# Fitting a minibinder to 6-carboxy-5,6,7,8-tetrahydropterin synthase

A surface that mixes greasy patches, charged side chains and exposed backbone poses a chemical problem: a binder must cover the nonpolar parts without leaving polar groups stranded. That was the task for a 77-residue minibinder against 6-carboxy-5,6,7,8-tetrahydropterin synthase from Planctomycetota. All structures and binding changes here are computational predictions, not observations.

Target sequence: MFQVVRKFQFCYGHRLLWYEGKCRFLHGHNAIAHIALEASRLNPQGMVLDFGELKRRLGQWIEENLDHRMILHRLDPVVPILQEAGETLFLLDVNPTAEHLAQLLYQEGVRLGLPVVEVALWETPHCRAGFRGPALANNSQMGQIGCINGQLIPPRNPAPGQPPTLPPSGQIQ

Starting binder: GKIKFLDKELRDEFSIEGLKNFFKFSKKDEEEMSDAFSDEEIREDLEWFFERFGKILKKLFGIDIPKEDFEELMKER

Modelled complex:
Amino acid sequence: MFQVVRKFQFCYGHRLLWYEGKCRFLHGHNAIAHIALEASRLNPQGMVLDFGELKRRLGQWIEENLDHRMILHRLDPVVPILQEAGETLFLLDVNPTAEHLAQLLYQEGVRLGLPVVEVALWETPHCRAGFRGPALANNSQMGQIGCINGQLIPPRNPAPGQPPTLPPSGQIQ
Amino acid sequence: GKIKFLDKELRDEFSIEGLKNFFKFSKKDEEEMSDAFSDEEIREDLEWFFERFGKILKKLFGIDIPKEDFEELMKER
């Protein structure tokens, strides 16, 4: 197998719901995603993929959807506050952990027809979160993250093991 | 009752102390990324975060956070 890796840099804000650590506070990252591609055969130019094509497809999606966005769980009580203030958000149906963002980038790479096999996300210089999957995964039932403000792939029925529906953090009896 | 508890949890998480903790946490992590991001990029992105946090504080408390407070936070160790 031939392998190439390209990195992408972007900025986002997020917080984690249902969590007692520091990440429950809204905070931001200048993040680096490493996108690993694999192929058994090279194209006529001897490449796995043109890196300019990778940049144009996945890089543009990141710029349009994730870069300089608040990435939040759709049930986060800050969502309506930011929307009323005129902010465009990127909303997930799971906690926006580095692991889920790595999975999201993998699934978007596959949906864009890219032979992505691994995404590694660095939110800090100390910790890496990754997601690995087959190159060009088909429409088989893999766990997938649904998003409301992403445009590329409609949400599917959740695979087994999806997070349960939790009450918004602000609904306390 | 329930609305008051919601506002209290949000007020605790988005208080002035919360803003300082968030900024300190984000600033440290962003400055450690300096090999990949320029000082100007880091500053601009921290300002972008400060402005968004300010929108939440305005909605929750009616507080306008002046730009000078961002400059003071950038000077902290």

Each step altered the baseline, meaning the best design up to that point.

## Step 1: E9F

E9F lowered predicted affinity. Neither glutamate nor phenylalanine at this site in the binder's first helix touched the target consistently, so the contacts do not explain the loss.

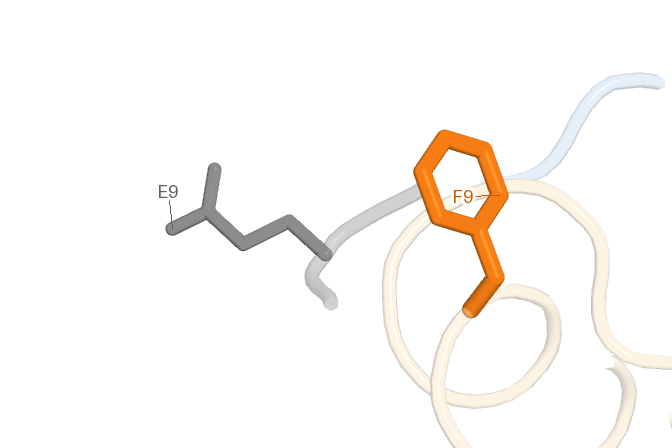
E9F with the old binder overlaid on the new pose: old side chain gray, new orange, and no target residue (blue in other close-ups) near enough to draw. The close-ups each come from a single predicted structure, whose polar contacts are dashed; the description keeps to bonds found in a majority of the models.

## Step 2: E13D+F14D

With E13D+F14D, predicted affinity was far lower. Binder Glu13 had formed a salt bridge with target Arg15, while neighboring Phe14 lay against the target's Arg15, Leu26 and Val78. The variant could not be placed reliably. Putting a charge on that greasy patch was plausibly costly, though the shorter acid at 13 may have contributed.

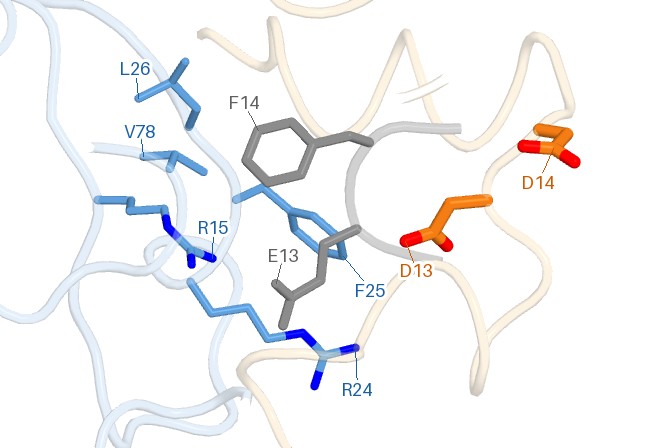
E13D+F14D overlaid on the earlier pose, with target Arg15, Phe25, Leu26 and Val78.

## Step 3: E32Q+L60V

Predicted affinity was lower for E32Q+L60V. In the binder's second helix, Gln32 stayed against target Pro125 but lost the glutamate's hydrogen bond to His126. In the third helix, valine only grazed target Ile81, which the longer leucine had covered. Either loss could have mattered.

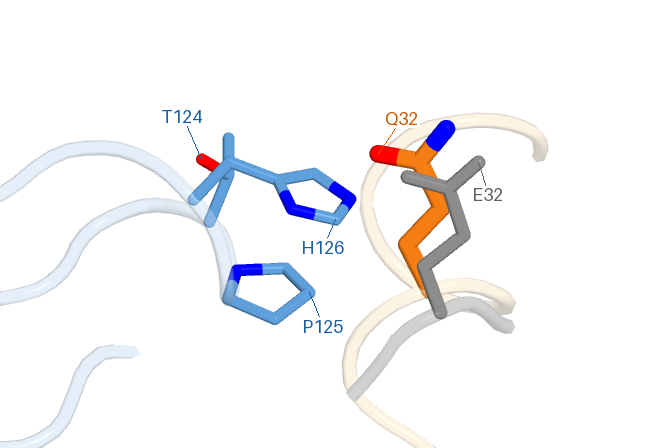
E32Q beside target Thr124, Pro125 and His126.

## Step 4: D29N

D29N gave higher predicted affinity and became the baseline. The second-helix aspartate had rested on target Thr124, whereas asparagine lay against His29. A neutral amide may be easier to bury here than a carboxylate. Contacts also shifted elsewhere, with binder Ile56 reaching target Val78 and binder Glu32 losing its bond to His126.

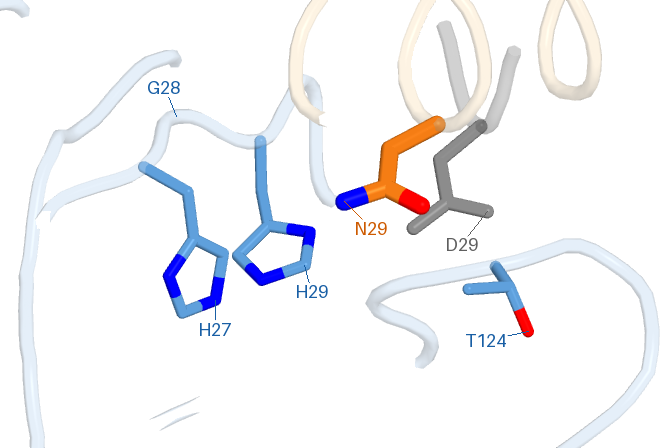
D29N among target His27, Gly28, His29 and Thr124.

## Step 5: D45Q

D45Q left predicted affinity about the same and was not kept. In the third helix, glutamine still touched target Cys11 and Asn30 but lacked the aspartate's hydrogen bonds to Asn30 and His68. Binder Glu44 picked up a bond to His68, perhaps compensating.

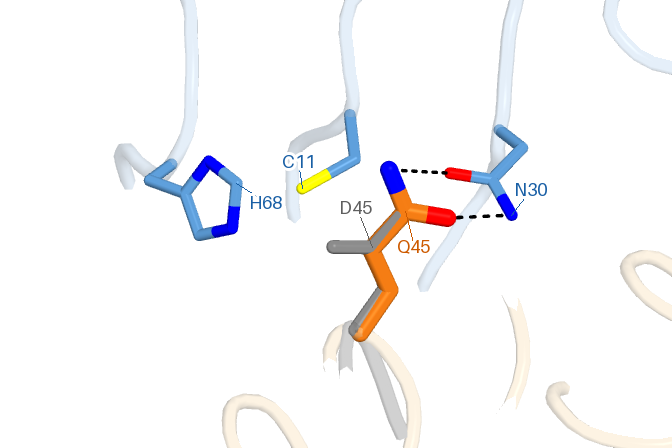
D45Q with target Cys11, Asn30 and His68.

## Step 6: N29G+F49D

N29G+F49D made predicted affinity far lower, and no dependable binding arrangement emerged. Binder Asn29 had touched target His29, and third-helix Phe49 had sat against target Leu26, His27 and Met70. Glycine can weaken a helix and aspartate is a poor substitute for an aromatic ring, but their effects were not separated.

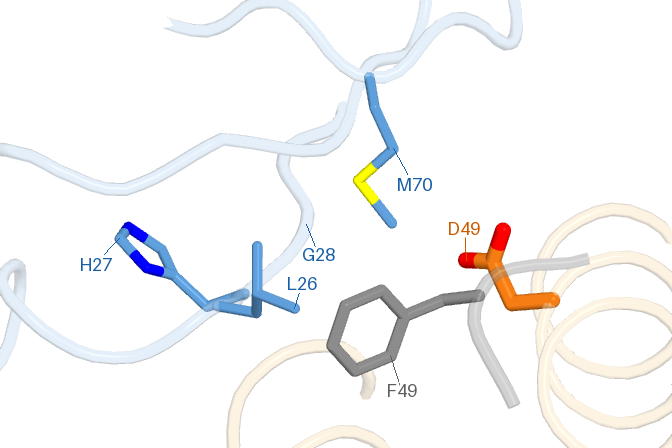
F49D near target Leu26, His27, Gly28 and Met70.

## Step 7: M33Q

Predicted affinity fell with M33Q. The second-helix methionine had fitted against target Ile32, Thr124 and Pro125. Glutamine gave up Ile32 and hydrogen-bonded to the backbone of target Asn30 and Trp122. Those bonds apparently did not repay the lost nonpolar contact and the cost of stripping water from an amide.

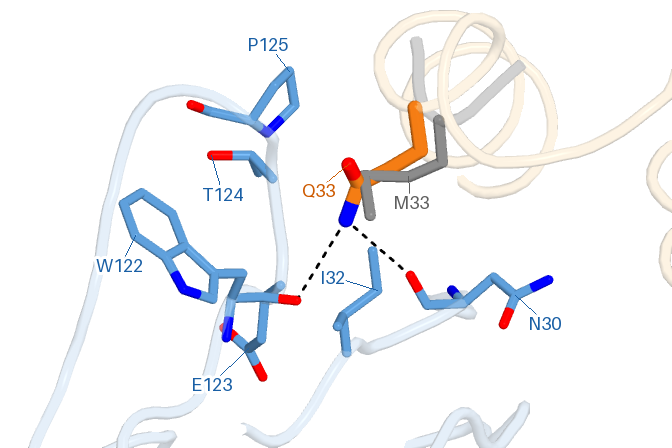
M33Q with target Asn30, Ile32, Trp122, Thr124 and Pro125.

## Step 8: F25W

F25W produced essentially no change in predicted affinity. Tryptophan at this second-helix position met target Lys22 and His27, just as phenylalanine had. The larger ring found no new partner, and the baseline stood.

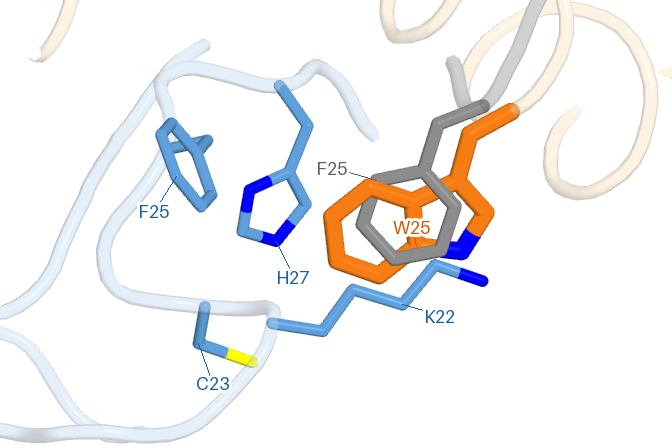
F25W beside target Lys22, Phe25 and His27.

## Step 9: E13F

For E13F, predicted affinity was lower. The new ring kept the glutamate's contact with target Phe25 but could not form its salt bridge to Arg15. A polar side chain may better suit this partly charged edge, although contacts elsewhere changed too.

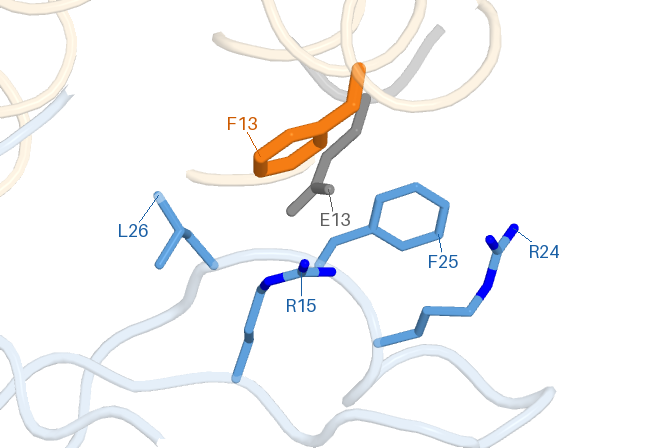
E13F with target Arg15, Arg24, Phe25 and Leu26.

## Step 10: L6R

Predicted affinity held about level with L6R, which was not retained. Leucine in this binder loop had touched target Pro77, while arginine found no lasting partner. That contact seemed to contribute little.

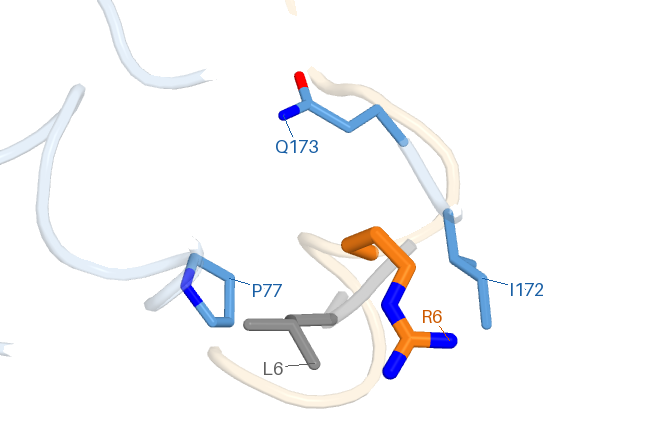
L6R with the old binder overlaid on the new pose, showing target Pro77, Ile172 and Gln173.

## Step 11: F22L+F37P

F22L+F37P brought far lower predicted affinity, leaving the binder's placement uncertain. Second-helix Phe22 had touched target Phe25, and Phe37 in the following loop had covered target Gln9, Asn30 and Ile32. Both rings disappeared together, and proline may also have distorted the loop, so neither change alone could be blamed.

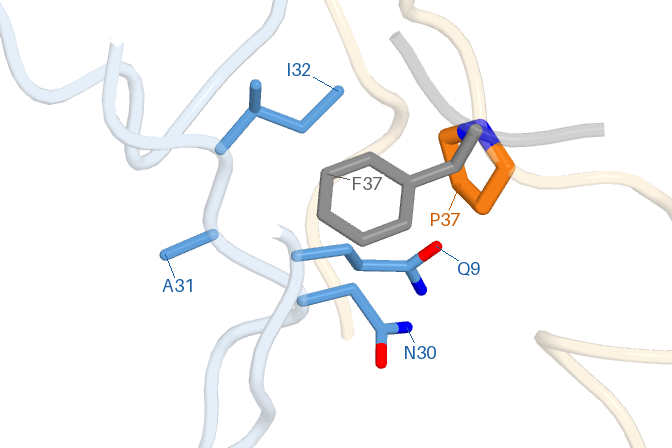
F37P near target Gln9, Asn30, Ala31 and Ile32.

## Step 12: E30I

E30I yielded far higher predicted affinity and became the baseline, with D29N retained. The second-helix glutamate had lain against target His29 and Asn30 with no salt bridge to offset its charge. Isoleucine stayed against Asn30, probably at a smaller cost in lost hydration. Elsewhere, binder Leu6 and Phe14 reached target Ile81, and Phe14 also met Leu82.

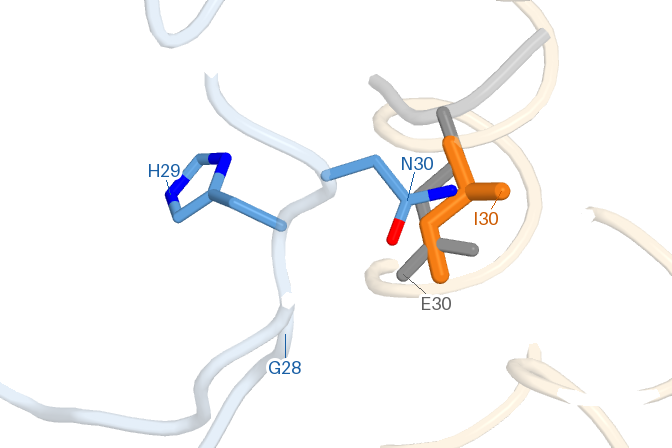
E30I against target Gly28, His29 and Asn30.

## Step 13: K55R

K55R left predicted affinity roughly unchanged and was set aside. The third-helix lysine had only brushed target Ala85 and Glu87. Arginine rested on Ala85, hydrogen-bonded to the Gly86 backbone and formed a salt bridge with Glu87. Competition from water may explain why this earned so little.

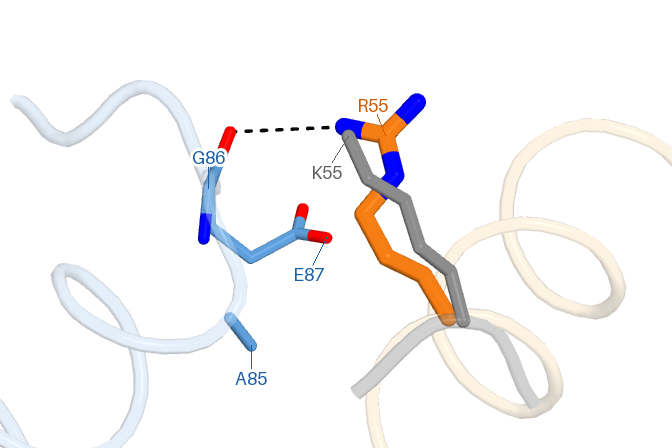
K55R with target Ala85, Gly86 and Glu87.

## Step 14: F14W+S26K

Predicted affinity was far lower with F14W+S26K. Binder Trp14 kept target Leu26 and Val78 and touched Arg15, but lost Ile81 and Leu82. In the second helix, Lys26 exchanged serine's hydrogen bond to the target Gly28 backbone for one to Asn30. The binder shifted position, suggesting that one or both larger side chains fitted poorly.

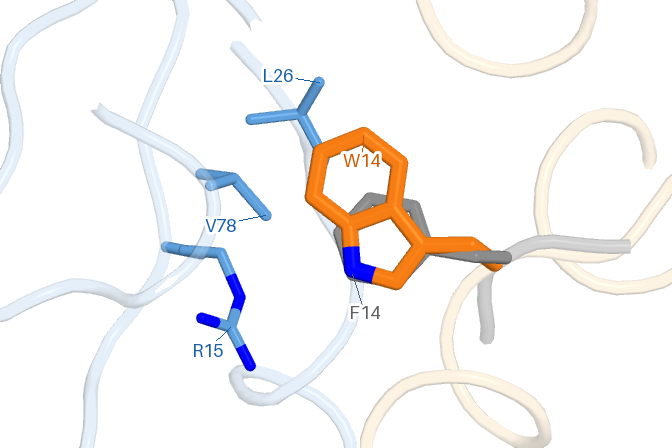
F14W with the old binder overlaid on the new pose, showing target Arg15, Leu26 and Val78.

## Step 15: F25R+A36Y

F25R+A36Y raised predicted affinity, and both changes joined the baseline. Binder Arg25 left target Lys22, lay against target Phe25 and His27, and donated a hydrogen bond to the Leu26 backbone, which phenylalanine's ring could not do. Farther along the helix, Tyr36 kept alanine's backbone bond to target Gln9 and its contact with Ile32.

The gain came despite binder Glu13 losing its salt bridge to Arg15. Neither change was tested alone, so the credit belonged to the pair.

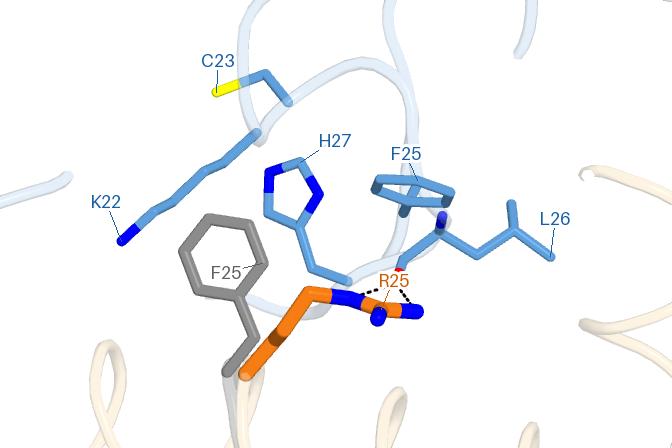
F25R with target Lys22, Phe25, Leu26 and His27.

## Step 16: S26T

With S26T, predicted affinity hardly moved, and serine stayed. Threonine preserved both the contact with target Gly28 and the hydrogen bond to its backbone, consistent with either small hydroxyl side chain serving here.

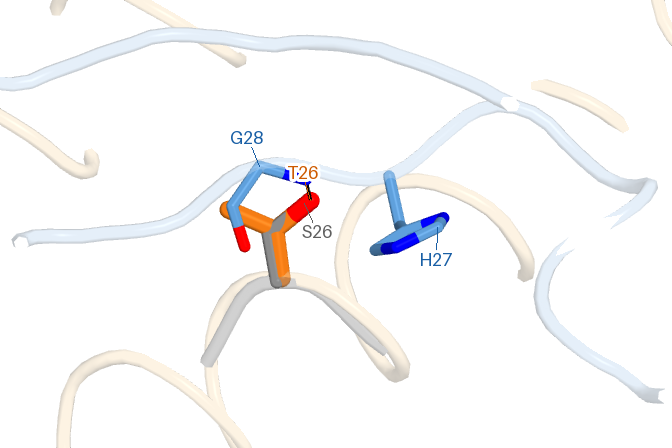
S26T beside target His27 and Gly28.

## Step 17: E13Q

E13Q gave about the same predicted affinity and was not adopted. Glutamine still touched target Phe25 and added a hydrogen bond to the Leu26 backbone. Unlike in step 9, the baseline had no Arg15 salt bridge to lose, which may be why removing the charge was tolerated.

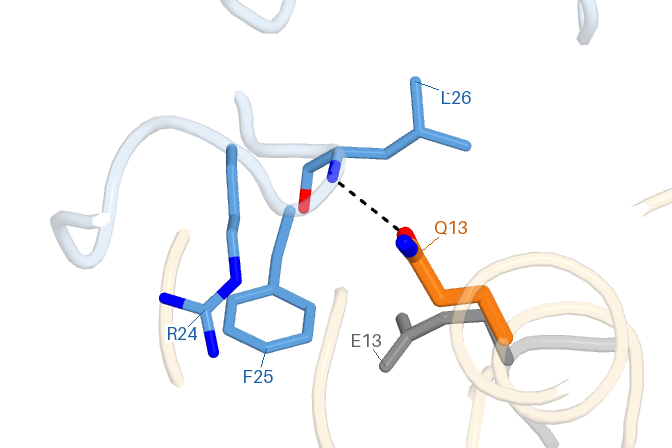
E13Q with target Arg24, Phe25 and Leu26.

## The resulting design

The best design carried F25R+D29N+E30I+A36Y. Its predicted affinity was far higher than the starting binder's, and its interface was modelled with confidence.

Final binder: GKIKFLDKELRDEFSIEGLKNFFKRSKKNIEEMSDYFSDEEIREDLEWFFERFGKILKKLFGIDIPKEDFEELMKER

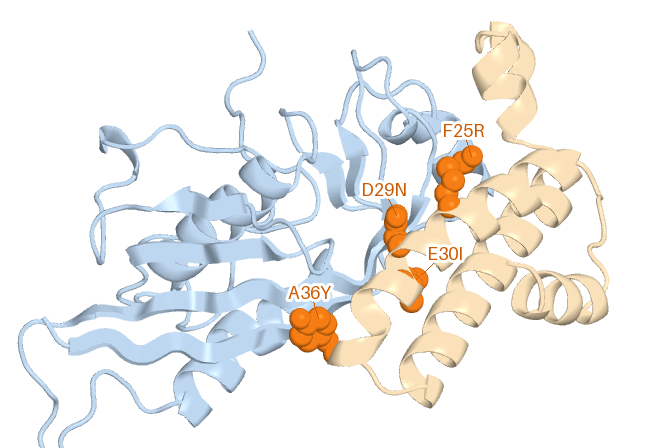
The final complex, with the target pale blue, the binder pale orange and the changed side chains as orange spheres.

## What this target wants

The predictions favored uncharged side chains facing the target's Gly28 to Asn30 stretch: isoleucine at binder position 30 and asparagine at 29, in place of acids. Nearby, serine or threonine at 26 bonded to the target's backbone. Arginine at 25, which also did so, helped as a pair with tyrosine at 36.

Nonpolar contacts appeared to carry much of the rest. Binder Met33, against target Ile32 and Pro125, was preferred to glutamine. In the final model, binder Phe14 covered target Val78, Ile81 and Leu82, while Phe22 met Leu26, Phe37 met Ile32, and Phe49 met Cys11 and Tyr12. Every variant replacing one of these four rings had far lower predicted affinity, though each carried a second change.

The predictions argued against phenylalanine at binder positions 9 and 13, where glutamate served better and, at 13, glutamine was tolerated. They also gave little reason to chase polar contacts for their own sake, since those added at 13, 33 and 55 brought no predicted gain.